# Designing a minibinder against an Rrf2 family regulator

The target was an Rrf2 family transcriptional regulator from unclassified Acidobacteriota, possibly one domain of the full protein.

Target sequence: MQLTKGVEYGIEGILYLARRDDGHPAMIRDISRATAIPETFLSKIFQRLATKGLIRSRRGFRGGFRLARPAERITLREIVEALQGPIEFHRCLDHLRARGRQHRCHVKRVFRKVQRKVASILEQTTLEDILQATL

Starting binder sequence: DLFRELSPEDQANFRRFERRGDEFMARARAALEEAGLSEAEREEILGRLMWLVEPVEEALLRYLVRREQRRRQ

A model of the two together, with the target as the first chain:
């Protein structure tokens, strides 16, 4: 549950940045007020996004954050993985241990195909696509 | 609920976006059935896949609600 909150708030925060077209960094305080996300939580989330090159931070008295790339060049996969880590379902395979090695190998191959399809769908969805849902 | 706070137009916009999530889940279910997984295995994996979809939908919903609140103020 806490992991889903991090992604939820991260997407909401980066949507706030994507709405801006004035080129100026947004301060954490302003983003926090607009989103109702606590400043300390938002700061941790945005540091993860900045580390992955999705947003840029600026230090100092007038510091803040802005998108590092246009919204149409930021994929949903990048956002999710920055906040939750690589998309993996290997834990779902742990209960197959008792079913023998051949069955586990077959299921792993198919499951990797599903993971690749999930990653591909997320790769094809951009931050701009999410914004367009507001048209 | 937050959905009820949306204008009729934004409710329709949100529902359209939800269909993208539904399509994703349908494709994932089909792939798991082709793999021959049991129903219990499929439901466990599909549940985890909703953990990827749900936060995106919640973020969009919160965004739309806050926009509507600003319009009313």
């Amino acid at each position: 549950m806490q992991l889903t909150k991090g992604v939820e708030y991260g997407i909401e925060g980066i949507l706030y940045l994507a709405r801006r077209d004035d080129g100026h960094p947004a301060m954490i305080r302003d983003i926090s007020r607009a989103t109702a996300i606590p400043e300390t939580f938002l700061s941790k989330i945005f540091q993860r996004l900045a580390t992955k090159g999705l947003i840029r931070s600026r230090r100092g008295f007038r510091g803040g954050f802005r998108l590092a790339r246009p919204a149409e060049r930021i994929t949903l996969r990048e956002i999710v993985e920055a906040l939750q880590g690589p998309i993996e379902f290997h834990r779902c395979l742990d209960h197959l241990r008792a079913r023998g090695r051949q069955h586990r190998c077959h299921v792993k191959r198919v499951f990797r195909k599903v993971q690749r399809k999930v990653a591909s769908i997320l790769e094809q969805t951009t931050l701009e696509d999410i914004l367009q849902a507001t048209l | 609920d937050l959905f009820r706070e949306l204008s009729p137009e934004d409710q329709a916009n949100f529902r359209r976006f939800e269909r993208r999530g539904d399509e994703f889940m349908a494709r994932a279910r089909a792939a798991l059935e082709e793999a021959g997984l049991s129903e219990a295995e499929r439901e466990e994996i599909l549940g985890r896949l909703m953990w990827l979809v749900e936060p995106v939908e919640e973020a969009l919903l919160r965004y739309l609600v806050r926009r509507e609140q600003r319009r009313r103020q």

All structures and binding effects described here, however plausible, were computed rather than measured.

## Step 1: Arg66Glu

The starting design served as the template, the best design so far against which each mutation was judged. Arg66, in the binder's second helix, grazed target Glu12, Ala34, Thr35 and Ala36 and was changed to glutamate.

When assessed, the Arg66Glu binder was predicted to underperform the template, and it was dropped. No reliable pose emerged, but a negative charge would plausibly be unwelcome near target Glu12.

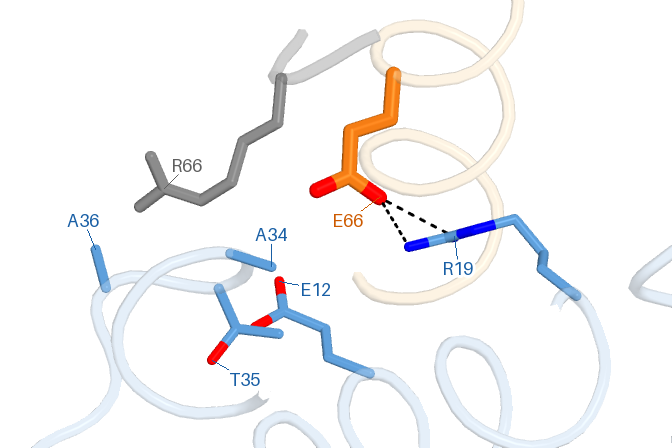
The Arg66Glu site, with the old side chain in gray, the new one in orange, and target Glu12, Arg19, Ala34, Thr35 and Ala36 in blue. Throughout, dashed lines are the polar contacts of just the one model drawn; only those that persist from model to model count as bonds in the text.

## Step 2: Arg20Phe, Phe24Tyr and Arg48Pro

In the binder's first helix, Arg20 lay loosely against target Thr125 and Asp129, and Phe24 packed against target Val118 and Ile121. In the second, Arg48 rested on target Phe89 and Cys92.

Versus the template, the combination of Arg20Phe, Phe24Tyr and Arg48Pro was predicted to bind worse and was discarded. The complex could not be modelled with confidence. A lost charge, a hydroxyl on a hydrophobic patch and a proline within a helix were all possible causes.

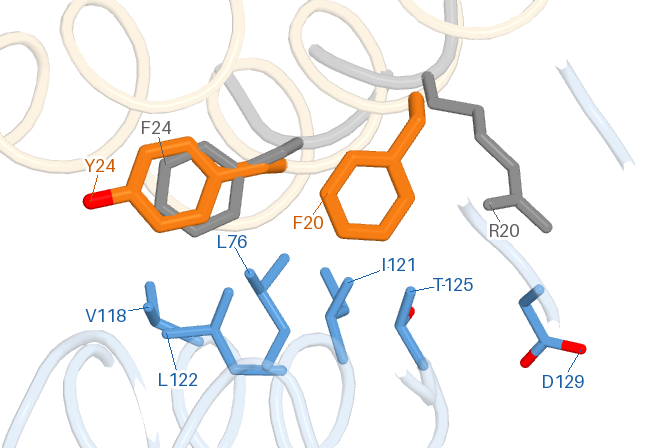
Phe24Tyr and Arg20Phe, with target Leu76, Val118, Ile121, Leu122, Thr125 and Asp129.

## Step 3: Tyr63Gln

Binder Tyr63, in the second helix, packed against target Leu15, Arg19 and Thr134.

With Tyr63Gln applied, predicted binding went down, so tyrosine stayed. The mutant's placement was uncertain. A flexible, polar glutamine probably could not cover this surface as a broad aromatic ring did.

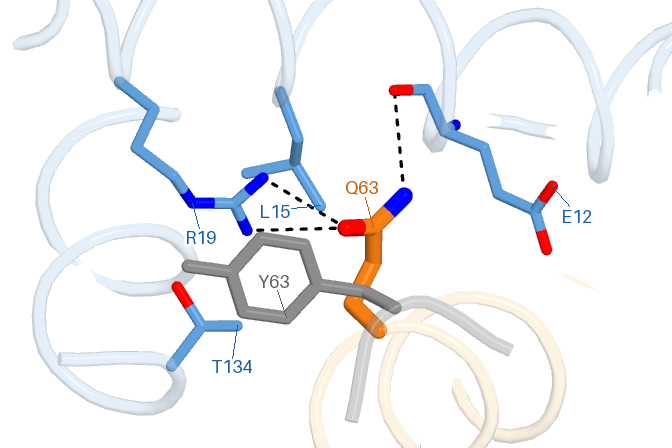
Tyr63Gln, with target Glu12, Leu15, Arg19 and Thr134.

## Step 4: Pro55Ala

Binder Pro55 sat midway along the second helix, against target Thr4, Val7 and Glu8.

On assessment, Pro55Ala was predicted to outperform the template by a wide margin, and it became the new template. Ala55 itself only brushed target Val7 and Glu8. Elsewhere, binder Leu37 gained packing on target Val114 and binder Leu52 on target Val80, although some other contacts lapsed. Proline lacks the amide hydrogen needed for regular helical bonding, so alanine probably let the helix settle better without adding bulk.

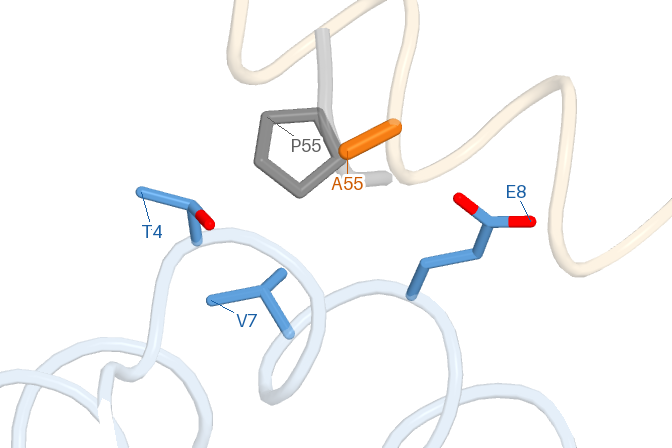
Pro55Ala, with target Thr4, Val7 and Glu8.

## Step 5: Arg70Lys

Near the end of the second helix, binder Arg70 hydrogen-bonded to the backbone of target Ala34.

Versus the template, Arg70Lys was expected to bind worse and was set aside. Lysine kept the charge but made no lasting contact with the target. Arginine's longer reach and forked hydrogen-bonding head probably mattered more than charge alone.

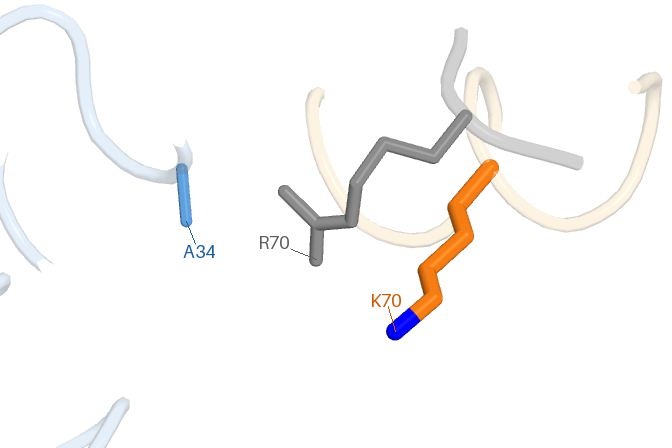
Arg70Lys, with target Ala34.

## Step 6: Ala59Gly

Binder Ala59, one turn beyond position 55, packed against target Glu8, Ile11 and Glu12.

Once Ala59Gly was applied, predicted binding rose sharply, and this design became the template. Gly59 made only glancing contact with those residues, while binder Ala55 now packed on target Val7, binder Arg62 on target Glu8 and binder Arg27 on target Ile121. Glycine usually destabilizes a helix, but here even a methyl group may have held the two proteins too far apart.

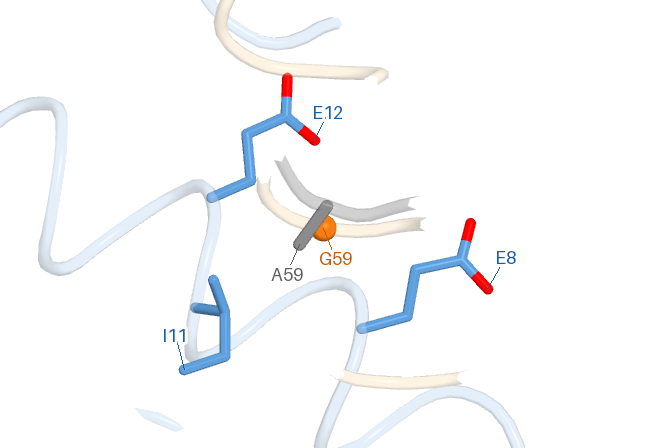
Ala59Gly, with target Glu8, Ile11 and Glu12.

## Step 7: Ala31Leu, Arg48Thr and Arg67His

Binder Ala31, in the first helix, packed on target Lys117. In the second helix, Arg48 now only skimmed target Glu88, while Arg67 packed on target Thr134 and hydrogen-bonded to its backbone, despite the like charge of target Arg19 nearby.

Assessed with Ala31Leu, Arg48Thr and Arg67His, the binder was predicted to fall far short of the template, which was retained. Leu31 still met target Lys117 and Thr48 packed on target Phe89, but His67 lost its hold on target Thr134. The salt bridge from binder Glu34 to target Lys117 also disappeared. These losses may have contributed, though no single mutation could be blamed.

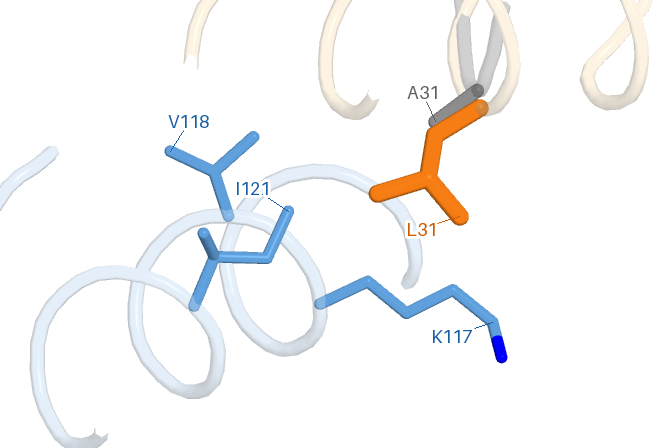
Ala31Leu, with target Lys117, Val118 and Ile121.

## Step 8: Leu60Ala

Binder Leu60, in the second helix, packed against target Ala133.

Compared with the template, Leu60Ala was predicted to bind less well, and leucine was kept. Alanine made only faint contact with target Ile11, Leu15 and Thr134. Binder Asn13 also lost its packing on target Ala133, and binder Tyr63 on target Thr134. Unlike its neighbour at 59, this position appeared to need hydrophobic bulk.

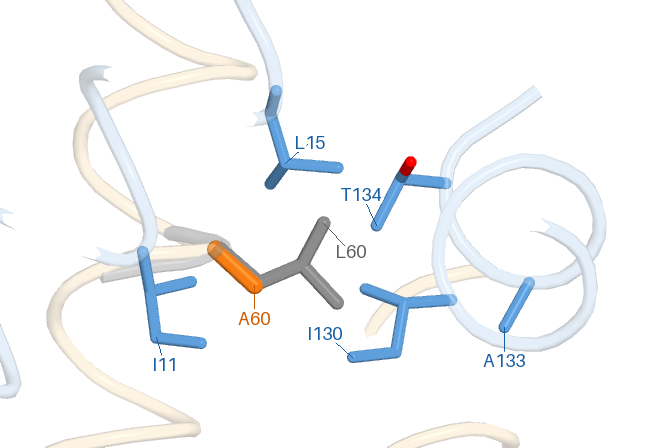
Leu60Ala, with target Ile11, Leu15, Ile130, Ala133 and Thr134.

## Step 9: Glu41Gln, Trp51Glu and Glu58Arg

Along the binder's second helix, Glu41 had no persistent target contact, Trp51 packed on target Thr4, and Glu58 pressed against the like-charged target Glu8.

With Glu41Gln, Trp51Glu and Glu58Arg applied, predicted binding went up, and all three entered the template. Gln41 just reached target Phe111, and Glu51 brushed target Thr4. Arg58 formed a salt bridge with target Glu8, while binder Arg62 gave up its own bridge to that residue. Turning repulsion into attraction was a likely explanation, but Glu58Arg was not tested alone.

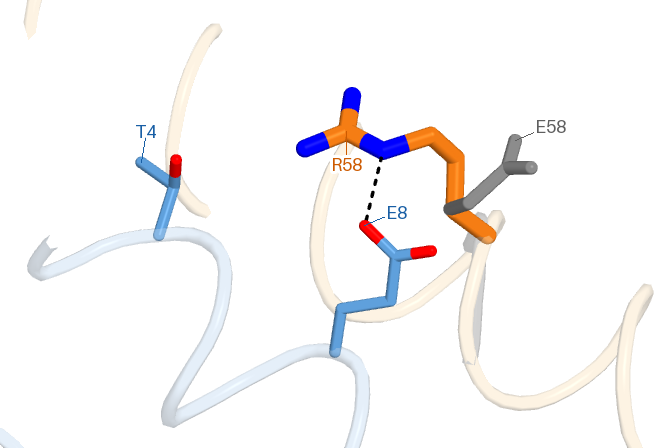
Glu58Arg, with target Thr4 and Glu8.

## Step 10: Phe17Leu

Binder Phe17, in the first helix, packed on target Ile130 and Ala133.

When Phe17Leu was assessed, the binder was predicted to underperform the template, so the mutation was not kept. Leu17 scarcely reached target Ile130, and binder Tyr63 and Leu64 lost their packing on target Thr134. Leucine, though hydrophobic, was probably too small to replace the ring.

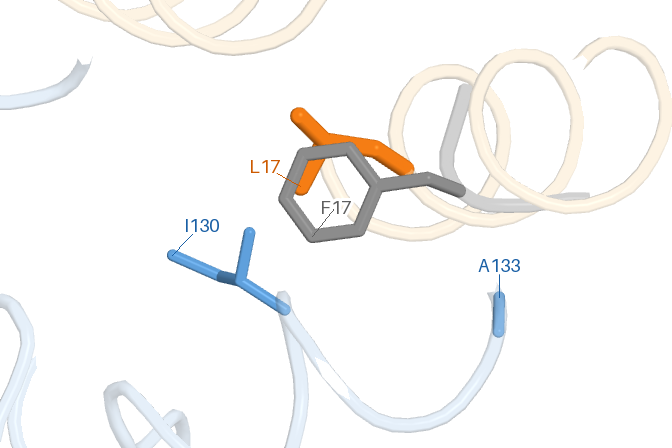
Phe17Leu, with target Ile130 and Ala133.

## Step 11: Arg20Lys, Leu60Asp and Arg66Tyr

By now, binder Arg20 hydrogen-bonded to target Thr125 and formed a salt bridge with target Asp129. Binder Leu60 packed on target Leu15 and Ala133, and binder Arg66 hydrogen-bonded to the backbone of target Thr35.

Versus the template, the design with Arg20Lys, Leu60Asp and Arg66Tyr was predicted to bind far worse and was abandoned. It gave no dependable pose. A carboxylate in the hydrophobic site at 60 was a reasonable suspect, although replacing either arginine could also have contributed.

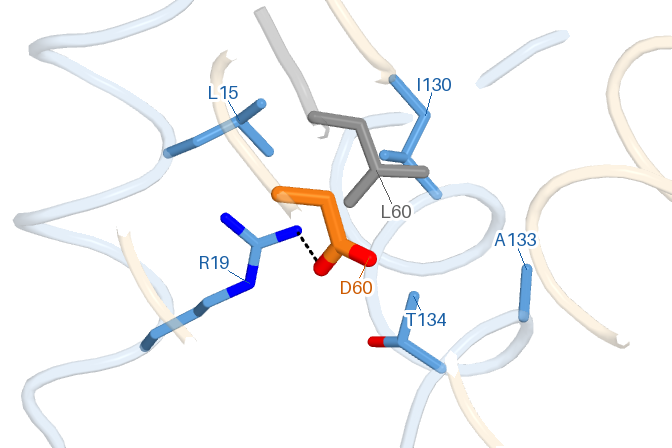
Leu60Asp, with target Leu15, Arg19, Ile130, Ala133 and Thr134.

## Step 12: Ala28His, Val56Ser and Arg66His

Binder Ala28, in the first helix, lightly touched target Ile121. Binder Val56 packed on target Ile11 and Leu76, and binder Arg66 bonded to the backbone of target Thr35.

Applying Ala28His, Val56Ser and Arg66His lowered predicted binding, and the template stood. His28 packed on target Ile121, and His66 kept the backbone bond while adding a hydrogen bond to target Glu12. Ser56, however, only grazed valine's former partners, and binder Arg27 lost its contacts with target Ile121 and Gln124. The new polar contact may not have repaid the lost packing, though the mutations' effects could not be separated.

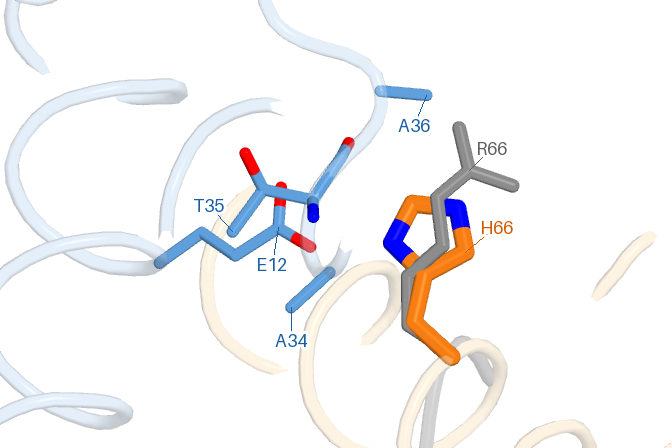
Arg66His, with target Glu12, Ala34, Thr35 and Ala36.

## Step 13: Gly59Ser

Binder Gly59 lay in slight contact with target Glu8, Ile11 and Glu12.

On assessment, Gly59Ser was predicted to underperform the template severely, so glycine remained. Serine packed against these residues and hydrogen-bonded to the backbone of target Glu8. Farther away, binder Arg20, Arg27 and Leu49 lost contacts with target Thr125, Ile121 and Val118, respectively. The side chain probably acted as a wedge, gaining local contact at the expense of the wider fit.

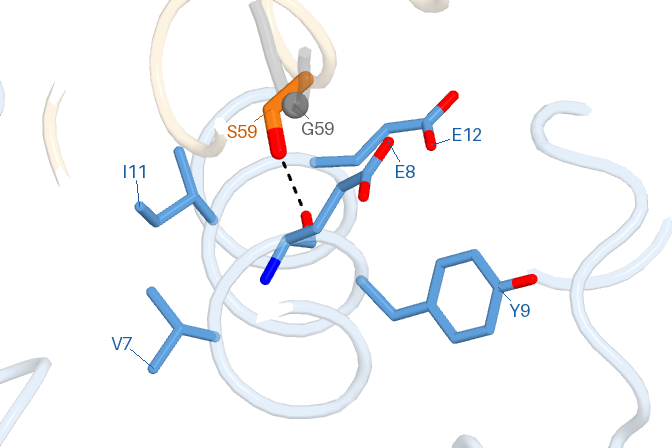
Gly59Ser, with target Val7, Glu8, Tyr9, Ile11 and Glu12.

## Step 14: Glu34Asp, Ala55Ile and Leu60Asp

Binder Glu34, in the first helix, formed a salt bridge with target Lys117. Binder Ala55 packed on target Thr4 and Val7, and binder Leu60 on target Leu15 and Ala133.

Against the template, Glu34Asp, Ala55Ile and Leu60Asp together were expected to bind much more weakly and were rejected. The binder shifted on the target. Asp34 kept its salt bridge, Ile55 met target Leu3, Glu8 and Ile11, and Asp60 paired with target Arg19, but binder Arg20 lost its bonds to target Thr125 and Asp129. Bulk at 55, charge at 60 or both may have forced the move.

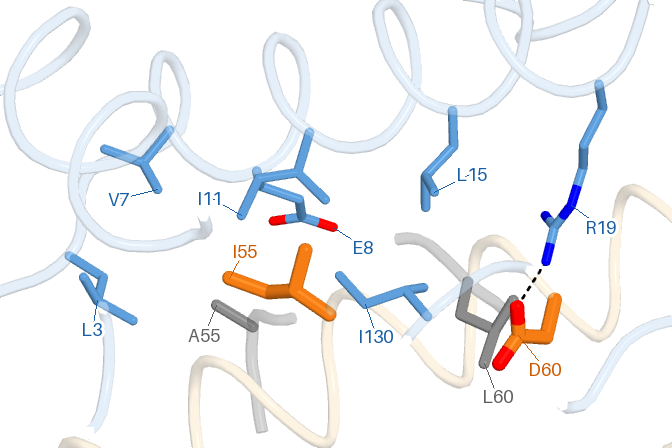
Ala55Ile and Leu60Asp, with target Leu3, Val7, Glu8, Ile11, Leu15, Arg19 and Ile130.

## Step 15: Glu44Asp

Binder Glu44, early in the second helix, made marginal contact with target Cys92.

With Glu44Asp applied, predicted binding stayed essentially flat, and the template was unchanged. The shorter aspartate held no consistent target contact, suggesting that this peripheral position had contributed little.

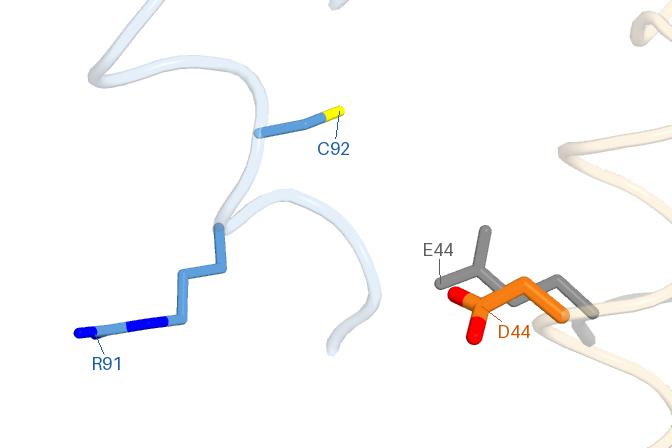
Glu44Asp, with target Arg91 and Cys92.

## Step 16: Gly59Ala

Gly59Ala restored a methyl group where binder Gly59 skimmed target Glu8, Ile11 and Glu12.

When assessed, this binder was predicted to underperform the template, and glycine was retained. Alanine packed on those residues, but binder Arg20 and Arg27 again lost contacts with target Thr125 and Ile121. As with serine, crowding at 59 seemed to disturb the fit of the other helix.

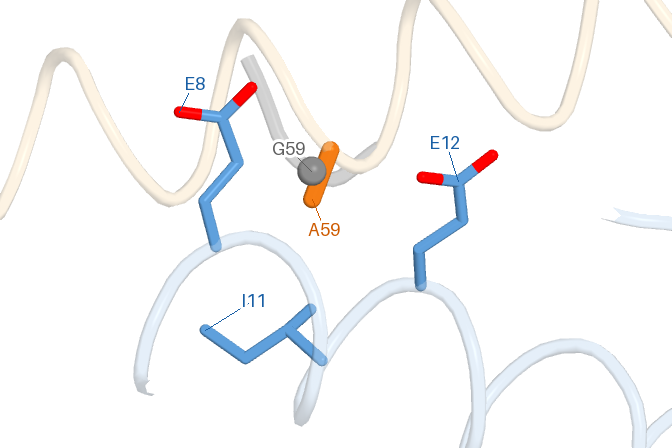
Gly59Ala, with target Glu8, Ile11 and Glu12.

## The best design

The template from step 9 was the best overall, carrying Glu41Gln, Trp51Glu, Pro55Ala, Glu58Arg and Ala59Gly. Its interface was modelled with confidence, and it was predicted to bind far better than the starting design.

Final binder sequence: DLFRELSPEDQANFRRFERRGDEFMARARAALEEAGLSEAQREEILGRLMELVEAVERGLLRYLVRREQRRRQ

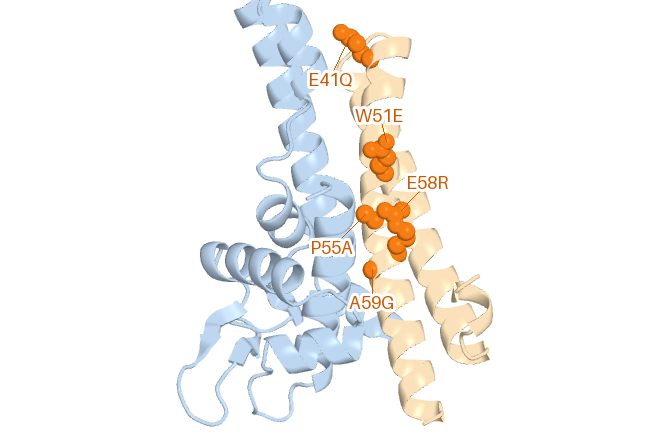
The whole final complex, with the target in pale blue, the binder in pale orange and the side chains that differ from the start as orange spheres.

## What the target wanted from a binder

The predictions favored a close approach to the target helix bearing Val7, Glu8, Ile11 and Glu12, with alanine rather than proline at binder position 55 and glycine at 59. Nearby they favored large hydrophobic side chains: binder Phe17 on target Ile130 and Ala133, binder Leu60 on target Leu15 and Ala133, and binder Tyr63 across target Leu15, Tyr16, Arg19 and Thr134. Binder Phe24, Leu32, Leu37, Ile45, Leu49, Leu52 and Val56 extended this nonpolar contact, though none was tested alone.

Around that core, the best model used binder arginines. Arg58, Arg62 and Arg20 paired with target Glu8, Glu12 and Asp129, respectively, while Arg66, Arg67 and Arg70 bonded to the target's backbone. Single mutations supported arginine over glutamate at 66 and over lysine at 70.

The predictions argued against adding a side chain at 59, shrinking 17, 60 or 63, and placing an acid near target Glu12. Aspartate at 60 and isoleucine at 55 also looked unfavorable, though only in combinations. Throughout, the fit of the whole interface appeared to matter more than extra contact at any one residue.